# Interface edits in a nanobody directed at a tetratricopeptide repeat protein

The target was a tetratricopeptide repeat protein, possibly a single domain of it.

Target sequence: DATAQFLLGFAYATGEGVRQDNRTAVEWFRKAADQGDAKAQYYLGVAYATGKGVRQDNRTAVEWYRKAADQGDATAQYNLG

Starting nanobody, numbered sequentially: QVQLVESGGGLVQAGGSLRLSCAASGISISFNTLAWYRQDPGKQRALVARIFSDGFAYYDDSVKGRFTISRDNAKNTVHLQMNSLKPEDTAVYYCNAIEDFTYERYWGQGTQVTVSS

Co-folded model of the target and the binder:
Amino acid sequence: DATAQFLLGFAYATGEGVRQDNRTAVEWFRKAADQGDAKAQYYLGVAYATGKGVRQDNRTAVEWYRKAADQGDATAQYNLG
Amino acid sequence: QVQLVESGGGLVQAGGSLRLSCAASGISISFNTLAWYRQDPGKQRALVARIFSDGFAYYDDSVKGRFTISRDNAKNTVHLQMNSLKPEDTAVYYCNAIEDFTYERYWGQGTQVTVSS
Repeated sequence: DATAQFLLGFAYATGEGVRQDNRTAVEWFRKAADQGDAKAQYYLGVAYATGKGVRQDNRTAVEWYRKAADQGDATAQYNLG
Repeated sequence: QVQLVESGGGLVQAGGSLRLSCAASGISISFNTLAWYRQDPGKQRALVARIFSDGFAYYDDSVKGRFTISRDNAKNTVHLQMNSLKPEDTAVYYCNAIEDFTYERYWGQGTQVTVSS
């Protein structure tokens, strides 16, 4: 369920099989991230860091990266550094 | 400047195996989502397998259990191990990369896989 939500978010973020839509991607990433999906937490952090689908906010990005990193996500750990 | 170069395609009998490789240059794949797509004549490219930067892999249902996607960040390569090949797997296979922060997409030129019965 969380994995399916993440994959749907990624599809919207990239436009694979659907019309590209950053806001919708963030909505799906948030649902998966709230269930603890580390990939979704990482990509939600990226969205806040870059302002894709949300207002850019580095603090919020760091908070999401930290959650993913606490689960061992190496790319999130790198981006906290 | 960015290049993705596929290799390992060819002709194989049904039931056989092939290993496709994709070498990236001009980018580091460490922060890229990587994929293999296939294209049948007259059709759009279709996703076969994808591997995210954290190593999570996702497969089209038609290849689950037969194909394995893998990445080697140190060598800047992505691979597709294709086992139990069927004539239906015949297609041009393309390497694809999507950069995590920009969603910039890069494509290889493709490699032909032909599976004879």

All structures and binding effects described here are computed estimates that would need experimental confirmation.

## CDR2 and CDR3 along the target helices

D54A with D100L was predicted to render the binder less potent than the starting design, which stayed the running best. In CDR3, D100 had hydrogen-bonded to target Y42 and Y43. Leucine lay against both rings and target V46 but could not accept those bonds, and binder F101 lost contact with target N79. In CDR2, A54 removed a negative charge near target D73 but gave up contact with target K39.

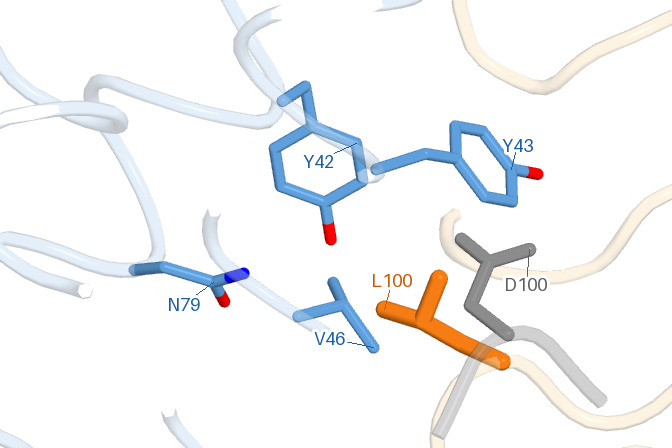
Binder edit D100L beside target Y42, Y43, V46 and N79, with the old side chain gray, the new one orange and target residues blue. Each close-up shows one of several predicted models, with close polar atoms joined by dashes; the text follows the consensus of the predictions, so the two can differ.

The computed outcome of R50V with R105Y was a large loss of binding, and neither edit was kept. Binder R50 had rested on target F10, while binder R105 had bonded to the target's T14 backbone and formed a salt bridge with its E16. The variant could not be placed reliably, so its new contacts were unknown.

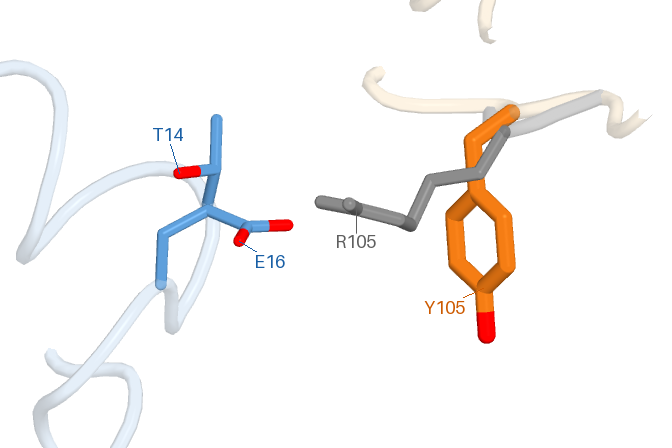
R105Y, superimposed on the earlier design's pose, with target T14 and E16.

After R50K and S53N, the binder showed parity in predicted affinity with the running best, which was retained. K50 exchanged contact with target F10 for a salt bridge to target E16, perhaps an even trade. Binder N53, like the serine before it, only grazed the target.

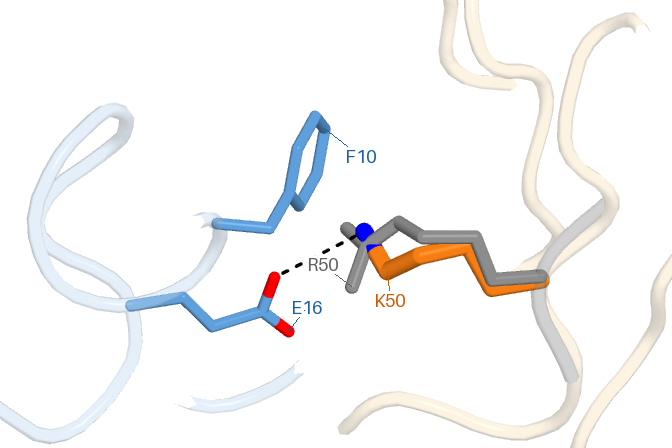
R50K with target F10 and E16.

The variant carrying R50W, Y58F and Y103R was expected to bind about as well as the running best and was not adopted. W50 kept target F10 and added target L7 and E16, while F58 still met target L7. R103 preserved the tyrosine's contacts with target A13 and K52 and hydrogen-bonded to the target's A13 backbone and N22. These additions brought no net predicted benefit.

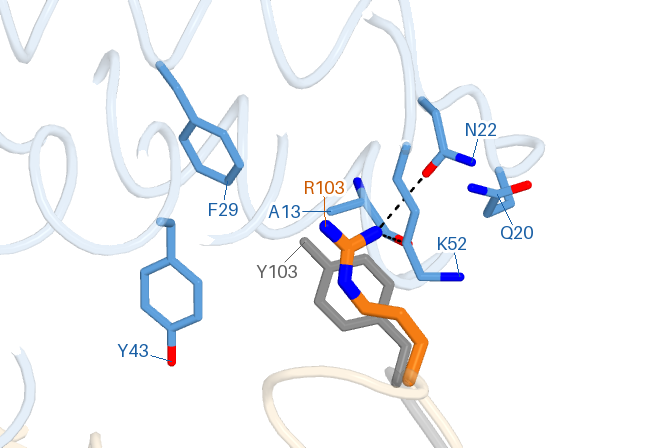
Y103R among target A13, Q20, N22, F29, Y43 and K52.

S53F with Y58H rendered the modelled binder neither more nor less potent, and the pair was set aside. Unlike the small serine, F53 reached across target K39, Y42, Y43, D73 and T75, and H58 maintained contact with target L7. Binder D100, however, lost its hydrogen bond to target Y42, which may have offset the broader packing.

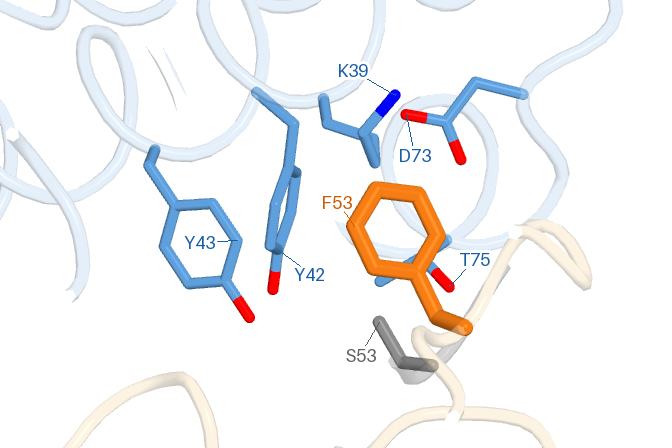
S53F among target K39, Y42, Y43, D73 and T75.

## Aromatic side chains and their neighbours

The predicted outcome of F31L, F52V and Y103L was a severe loss of binding, and all three were dropped. Binder F31 had covered target T75 and Y78, binder F52 had sat among target F6, L7, F10 and Y43, and binder Y103 had met target A13 and K52. Smaller aliphatic groups may have left these surfaces uncovered, but no dependable model of the complex emerged.

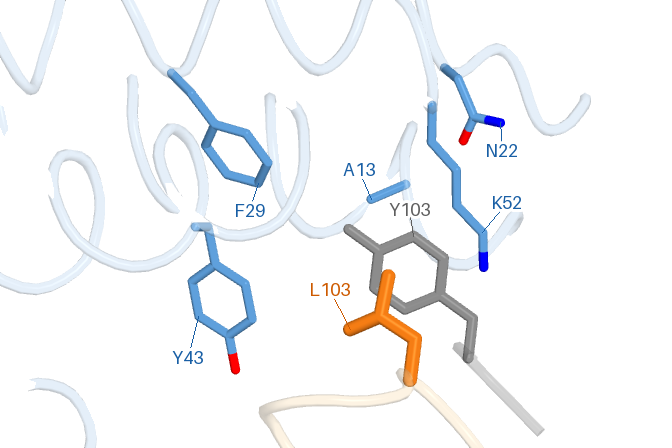
Y103L with target A13, N22, F29, Y43 and K52.

After F52M, S53D and Y103P, predicted affinity fell far below that of the running best, and the variant was discarded. Its placement was again uncertain. Removing the binder's F52 ring, adding an acid near target D73 and constraining CDR3 with proline were all plausible causes.

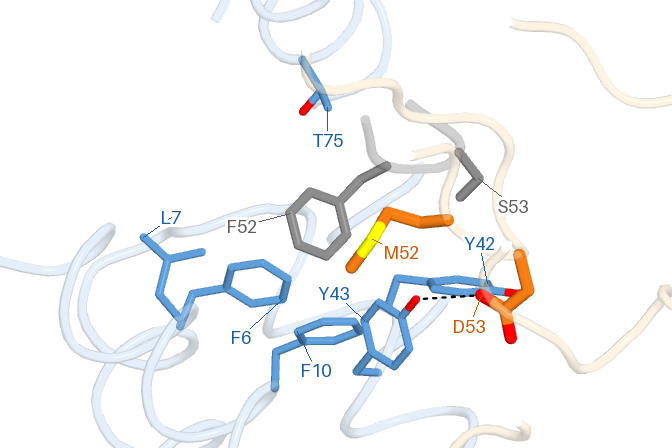
F52M and S53D with target F6, L7, F10, Y42, Y43 and T75.

The D100E and Y103F variant was predicted to bind less avidly than the running best and went no further. Glutamate kept the charge but bonded to target T75 instead of Y42 and Y43, suggesting that side-chain length mattered here. Binder F103 traded target K52 for Y43, and binder F101 lost target N79.

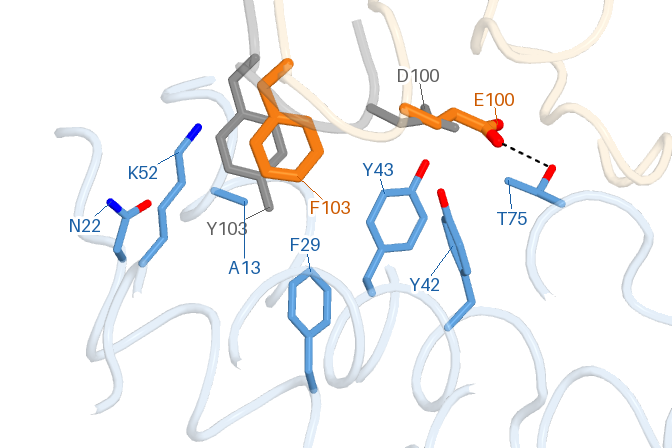
Y103F and D100E with target A13, Y42, Y43, K52 and T75.

D100Y with F101I was expected to render the binder less potent and was not kept. Y100 leaned on target Y42 and T75 without the aspartate's hydrogen bonds. Binder F101 had engaged target V46 and N79, whereas the shorter isoleucine only skimmed target V46, T50 and K52.

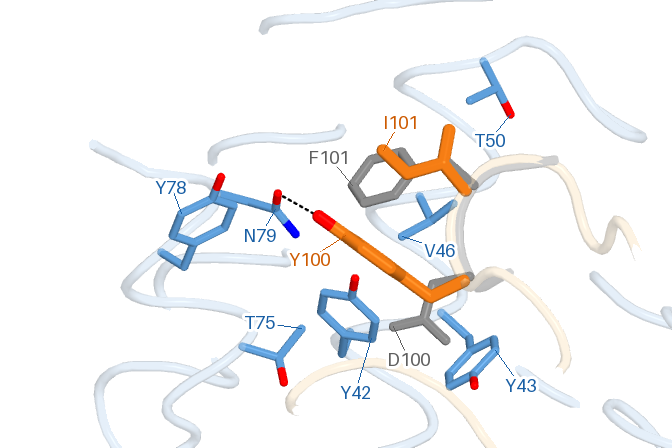
D100Y and F101I with target Y42, Y43, V46, T50, T75 and N79.

The computed outcome of F31P, S53V and R105Q was a loss of binding, leaving the running best unchanged. P31 made no lasting contact where phenylalanine had covered target T75 and Y78, although V53 now touched target T75. Q105 lost the arginine's bonds to target T14 and E16. Either loss could have contributed.

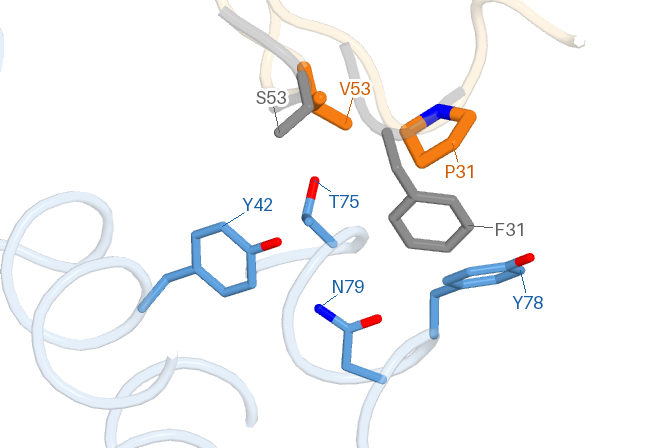
F31P and S53V with target Y42, T75, Y78 and N79.

After F52V, S53H and T102E, the binder showed a loss in predicted affinity, and the edits were dropped. Two marginal positions gained partners: H53 met target Y42, Y43 and T75 and hydrogen-bonded to target D73, while E102 formed a salt bridge with target K52. Yet V52 retained only target F6 from the phenylalanine's hydrophobic patch, and CDR3 lost its bond to target Y42 and its contact with target N79. These losses apparently outweighed the gains.

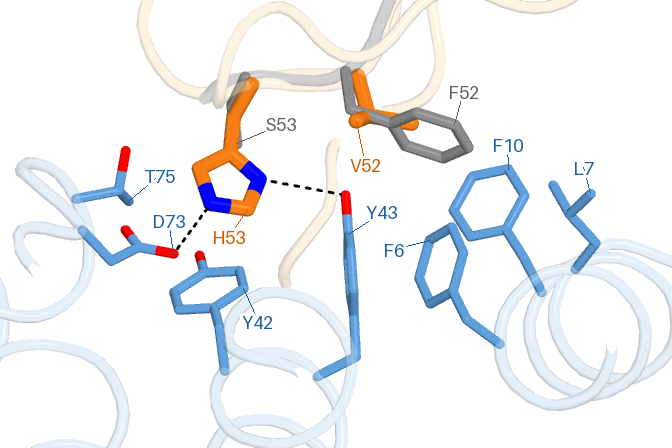
S53H and F52V with target F6, L7, F10, Y42, Y43, D73 and T75.

## CDR1 and CDR3 around the target tyrosines

The variant with T33V, Y103G and R105W was expected to bind about as well as the running best and did not replace it. V33 stayed on target F10 but lacked the hydroxyl that had bonded to target Y43. G103 surrendered the tyrosine's packing, and W105 lay against target T14 without the arginine's polar bonds. A new hydrogen bond from the binder's T102 backbone to target K52 may have compensated, and none of the three original side chains appeared indispensable.

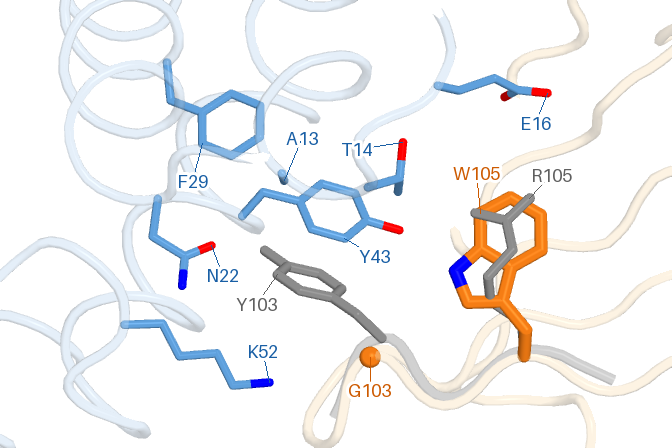
Y103G and R105W with target A13, T14, E16, Y43 and K52.

T33S with E99D was predicted to render the binder more potent, and this variant became the running best. S33 only brushed target F10 and Y43, where threonine had made closer contact and a hydrogen bond. Neither acid at binder position 99 engaged the target consistently. The contacts did not explain the gain.

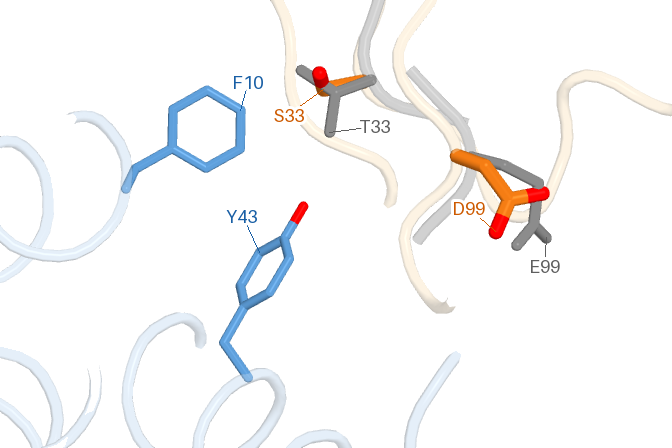
T33S and E99D with target F10 and Y43.

The modelled outcome of S28N, F31I and F101R was a loss of binding, so they were not carried forward. N28 came just within reach of target Y78, while I31 kept that tyrosine but lost target T75. R101 retained target V46 and added T50, though a charged group may have suited this partly nonpolar surface poorly. Binder R105 also lost its salt bridge to target E16.

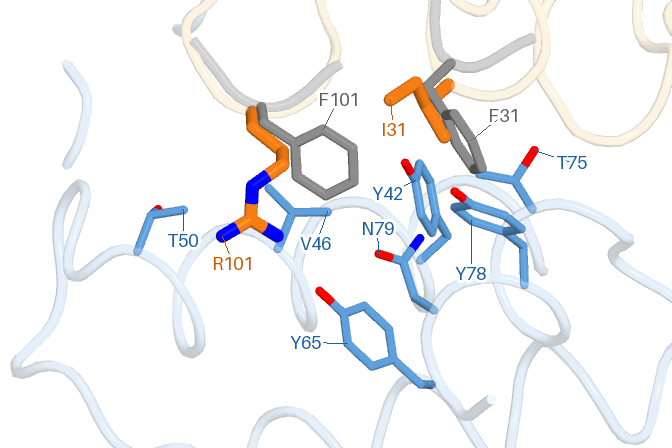
F101R and F31I with target V46, T50, T75, Y78 and N79.

After S30L and D100M, the binder showed a large loss in computed affinity, and the running best stood. L30 lost the serine's faint contact with target T75. M100 lay against target F10 and Y43 without the aspartate's hydrogen bonds, and binder F52 separated from target Y43. This again suggested that the target's tyrosine hydroxyls favored a short polar partner, although the edit was not isolated.

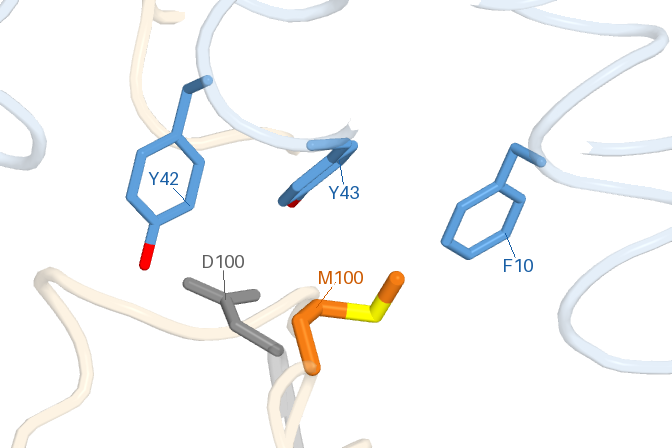
D100M with target F10, Y42 and Y43.

The variant combining S30I, F31H and F101Y was predicted to bind more avidly than the running best and took its place. I30 settled against target T75 and Y78, where serine had made little contact, and its backbone bonded to that threonine. H31 and Y101 preserved the phenylalanines' packing, and each added a hydrogen bond to target N79. Rings bearing polar groups seemed well matched to this amide, but no edit could be credited alone. Binder S53 also gained bonds to target D73 and A74, while binder Y37, F52 and Y103 lost some packing.

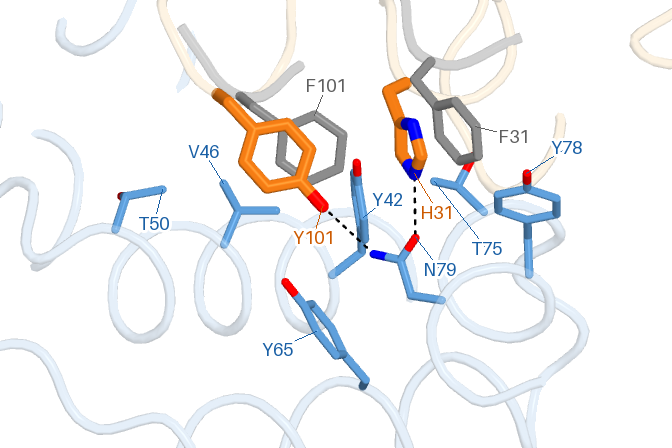
F101Y and F31H with target V46, T50, T75, Y78 and N79.

## The flanks near target K39, T14 and N79

D54L, T102Y and R105S were predicted to render the binder less potent and were dropped. In the running best, binder D54 formed a salt bridge with target K39 and bonded to its backbone, despite lying near target D37 and D73. Leucine offered only nonpolar contact there. S105 lost the bond to the target's T14 backbone, Y102 remained peripheral, and binder I30 came away from target T75 and Y78.

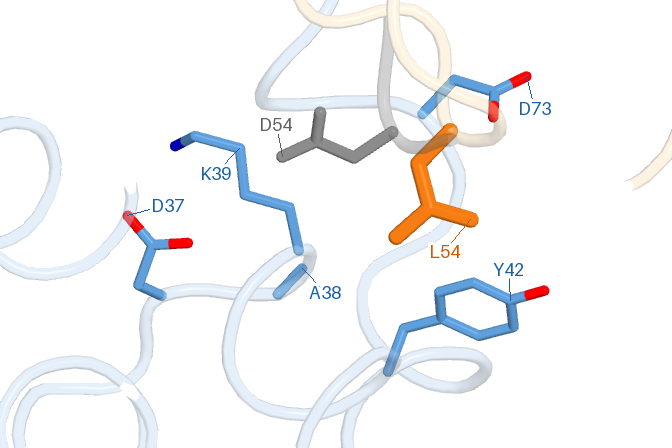
D54L with target D37, A38, K39, Y42 and D73.

The computed outcome of I29S with R105H was a gain in binding, and the variant became the running best. H105 made the same hydrogen bond to the target's T14 backbone as arginine, and binder position 29 had no stable contact before or after. Nearby packing shifted: binder L47 met target E16, binder F56 reached target L7, and binder F52 exchanged target L7 for Y43. Since binder I30 and S33 also lost interactions, the source of the gain was unclear.

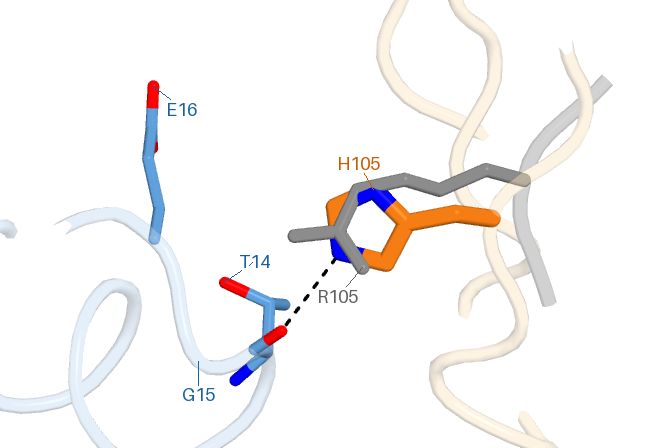
R105H with target T14, G15 and E16.

After Y58F and Y101W, the binder showed a loss in predicted affinity, and neither edit was kept. F58 still touched target L7 but lacked the hydroxyl that had by then formed a bond to target E16. W101 covered target V46, T50 and N79 without hydrogen-bonding to the asparagine. Extra ring surface apparently did not make up for the missing polar bonds.

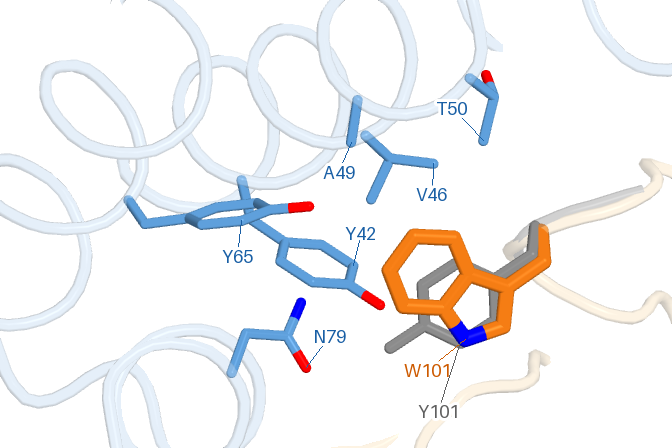
Y101W with target Y42, V46, A49, T50, Y65 and N79.

## The complete interface

The best design overall carried I29S, S30I, F31H, T33S, E99D, F101Y and R105H. It was predicted to bind far better than the starting nanobody, and its interface was modelled with confidence.

Final sequence: QVQLVESGGGLVQAGGSLRLSCAASGISSIHNSLAWYRQDPGKQRALVARIFSDGFAYYDDSVKGRFTISRDNAKNTVHLQMNSLKPEDTAVYYCNAIDDYTYEHYWGQGTQVTVSS

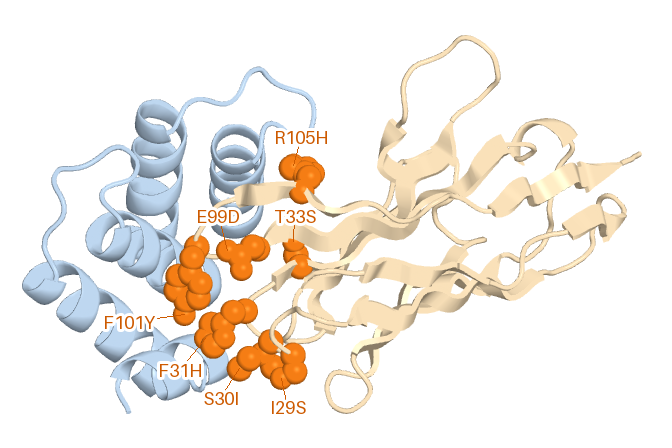
The final complex, with the target pale blue, the binder pale orange and side chains that differ from the start shown as orange spheres.

The predictions favored an aromatic centre bordered by well-placed polar groups. Binder F52, supported by R50, F56, Y58 and I98, covered the hydrophobic surface around target F6, L7 and F10, while binder D100 bonded to target Y42 and Y43. Every variant that replaced binder F52 or D100 lost predicted binding, although each also carried other edits.

Near target T75, Y78 and N79, the favored combination was a hydrophobic residue at binder position 30 with hydrogen-bonding rings at 31 and 101. The best design also paired binder D54 with target K39, binder R50 and Y58 with target E16, and binder H105 with the target's T14 backbone. Binder position 50 tolerated other large side chains, and positions 53 and 103 accepted widely differing ones in some combinations.

The predictions argued against smaller or flexible replacements for binder F52, longer or nonpolar replacements for D100, loss of the rings at 31 and 101, and removal of the Y58 and Y101 hydroxyls together. Added contacts alone did not reliably improve predicted binding.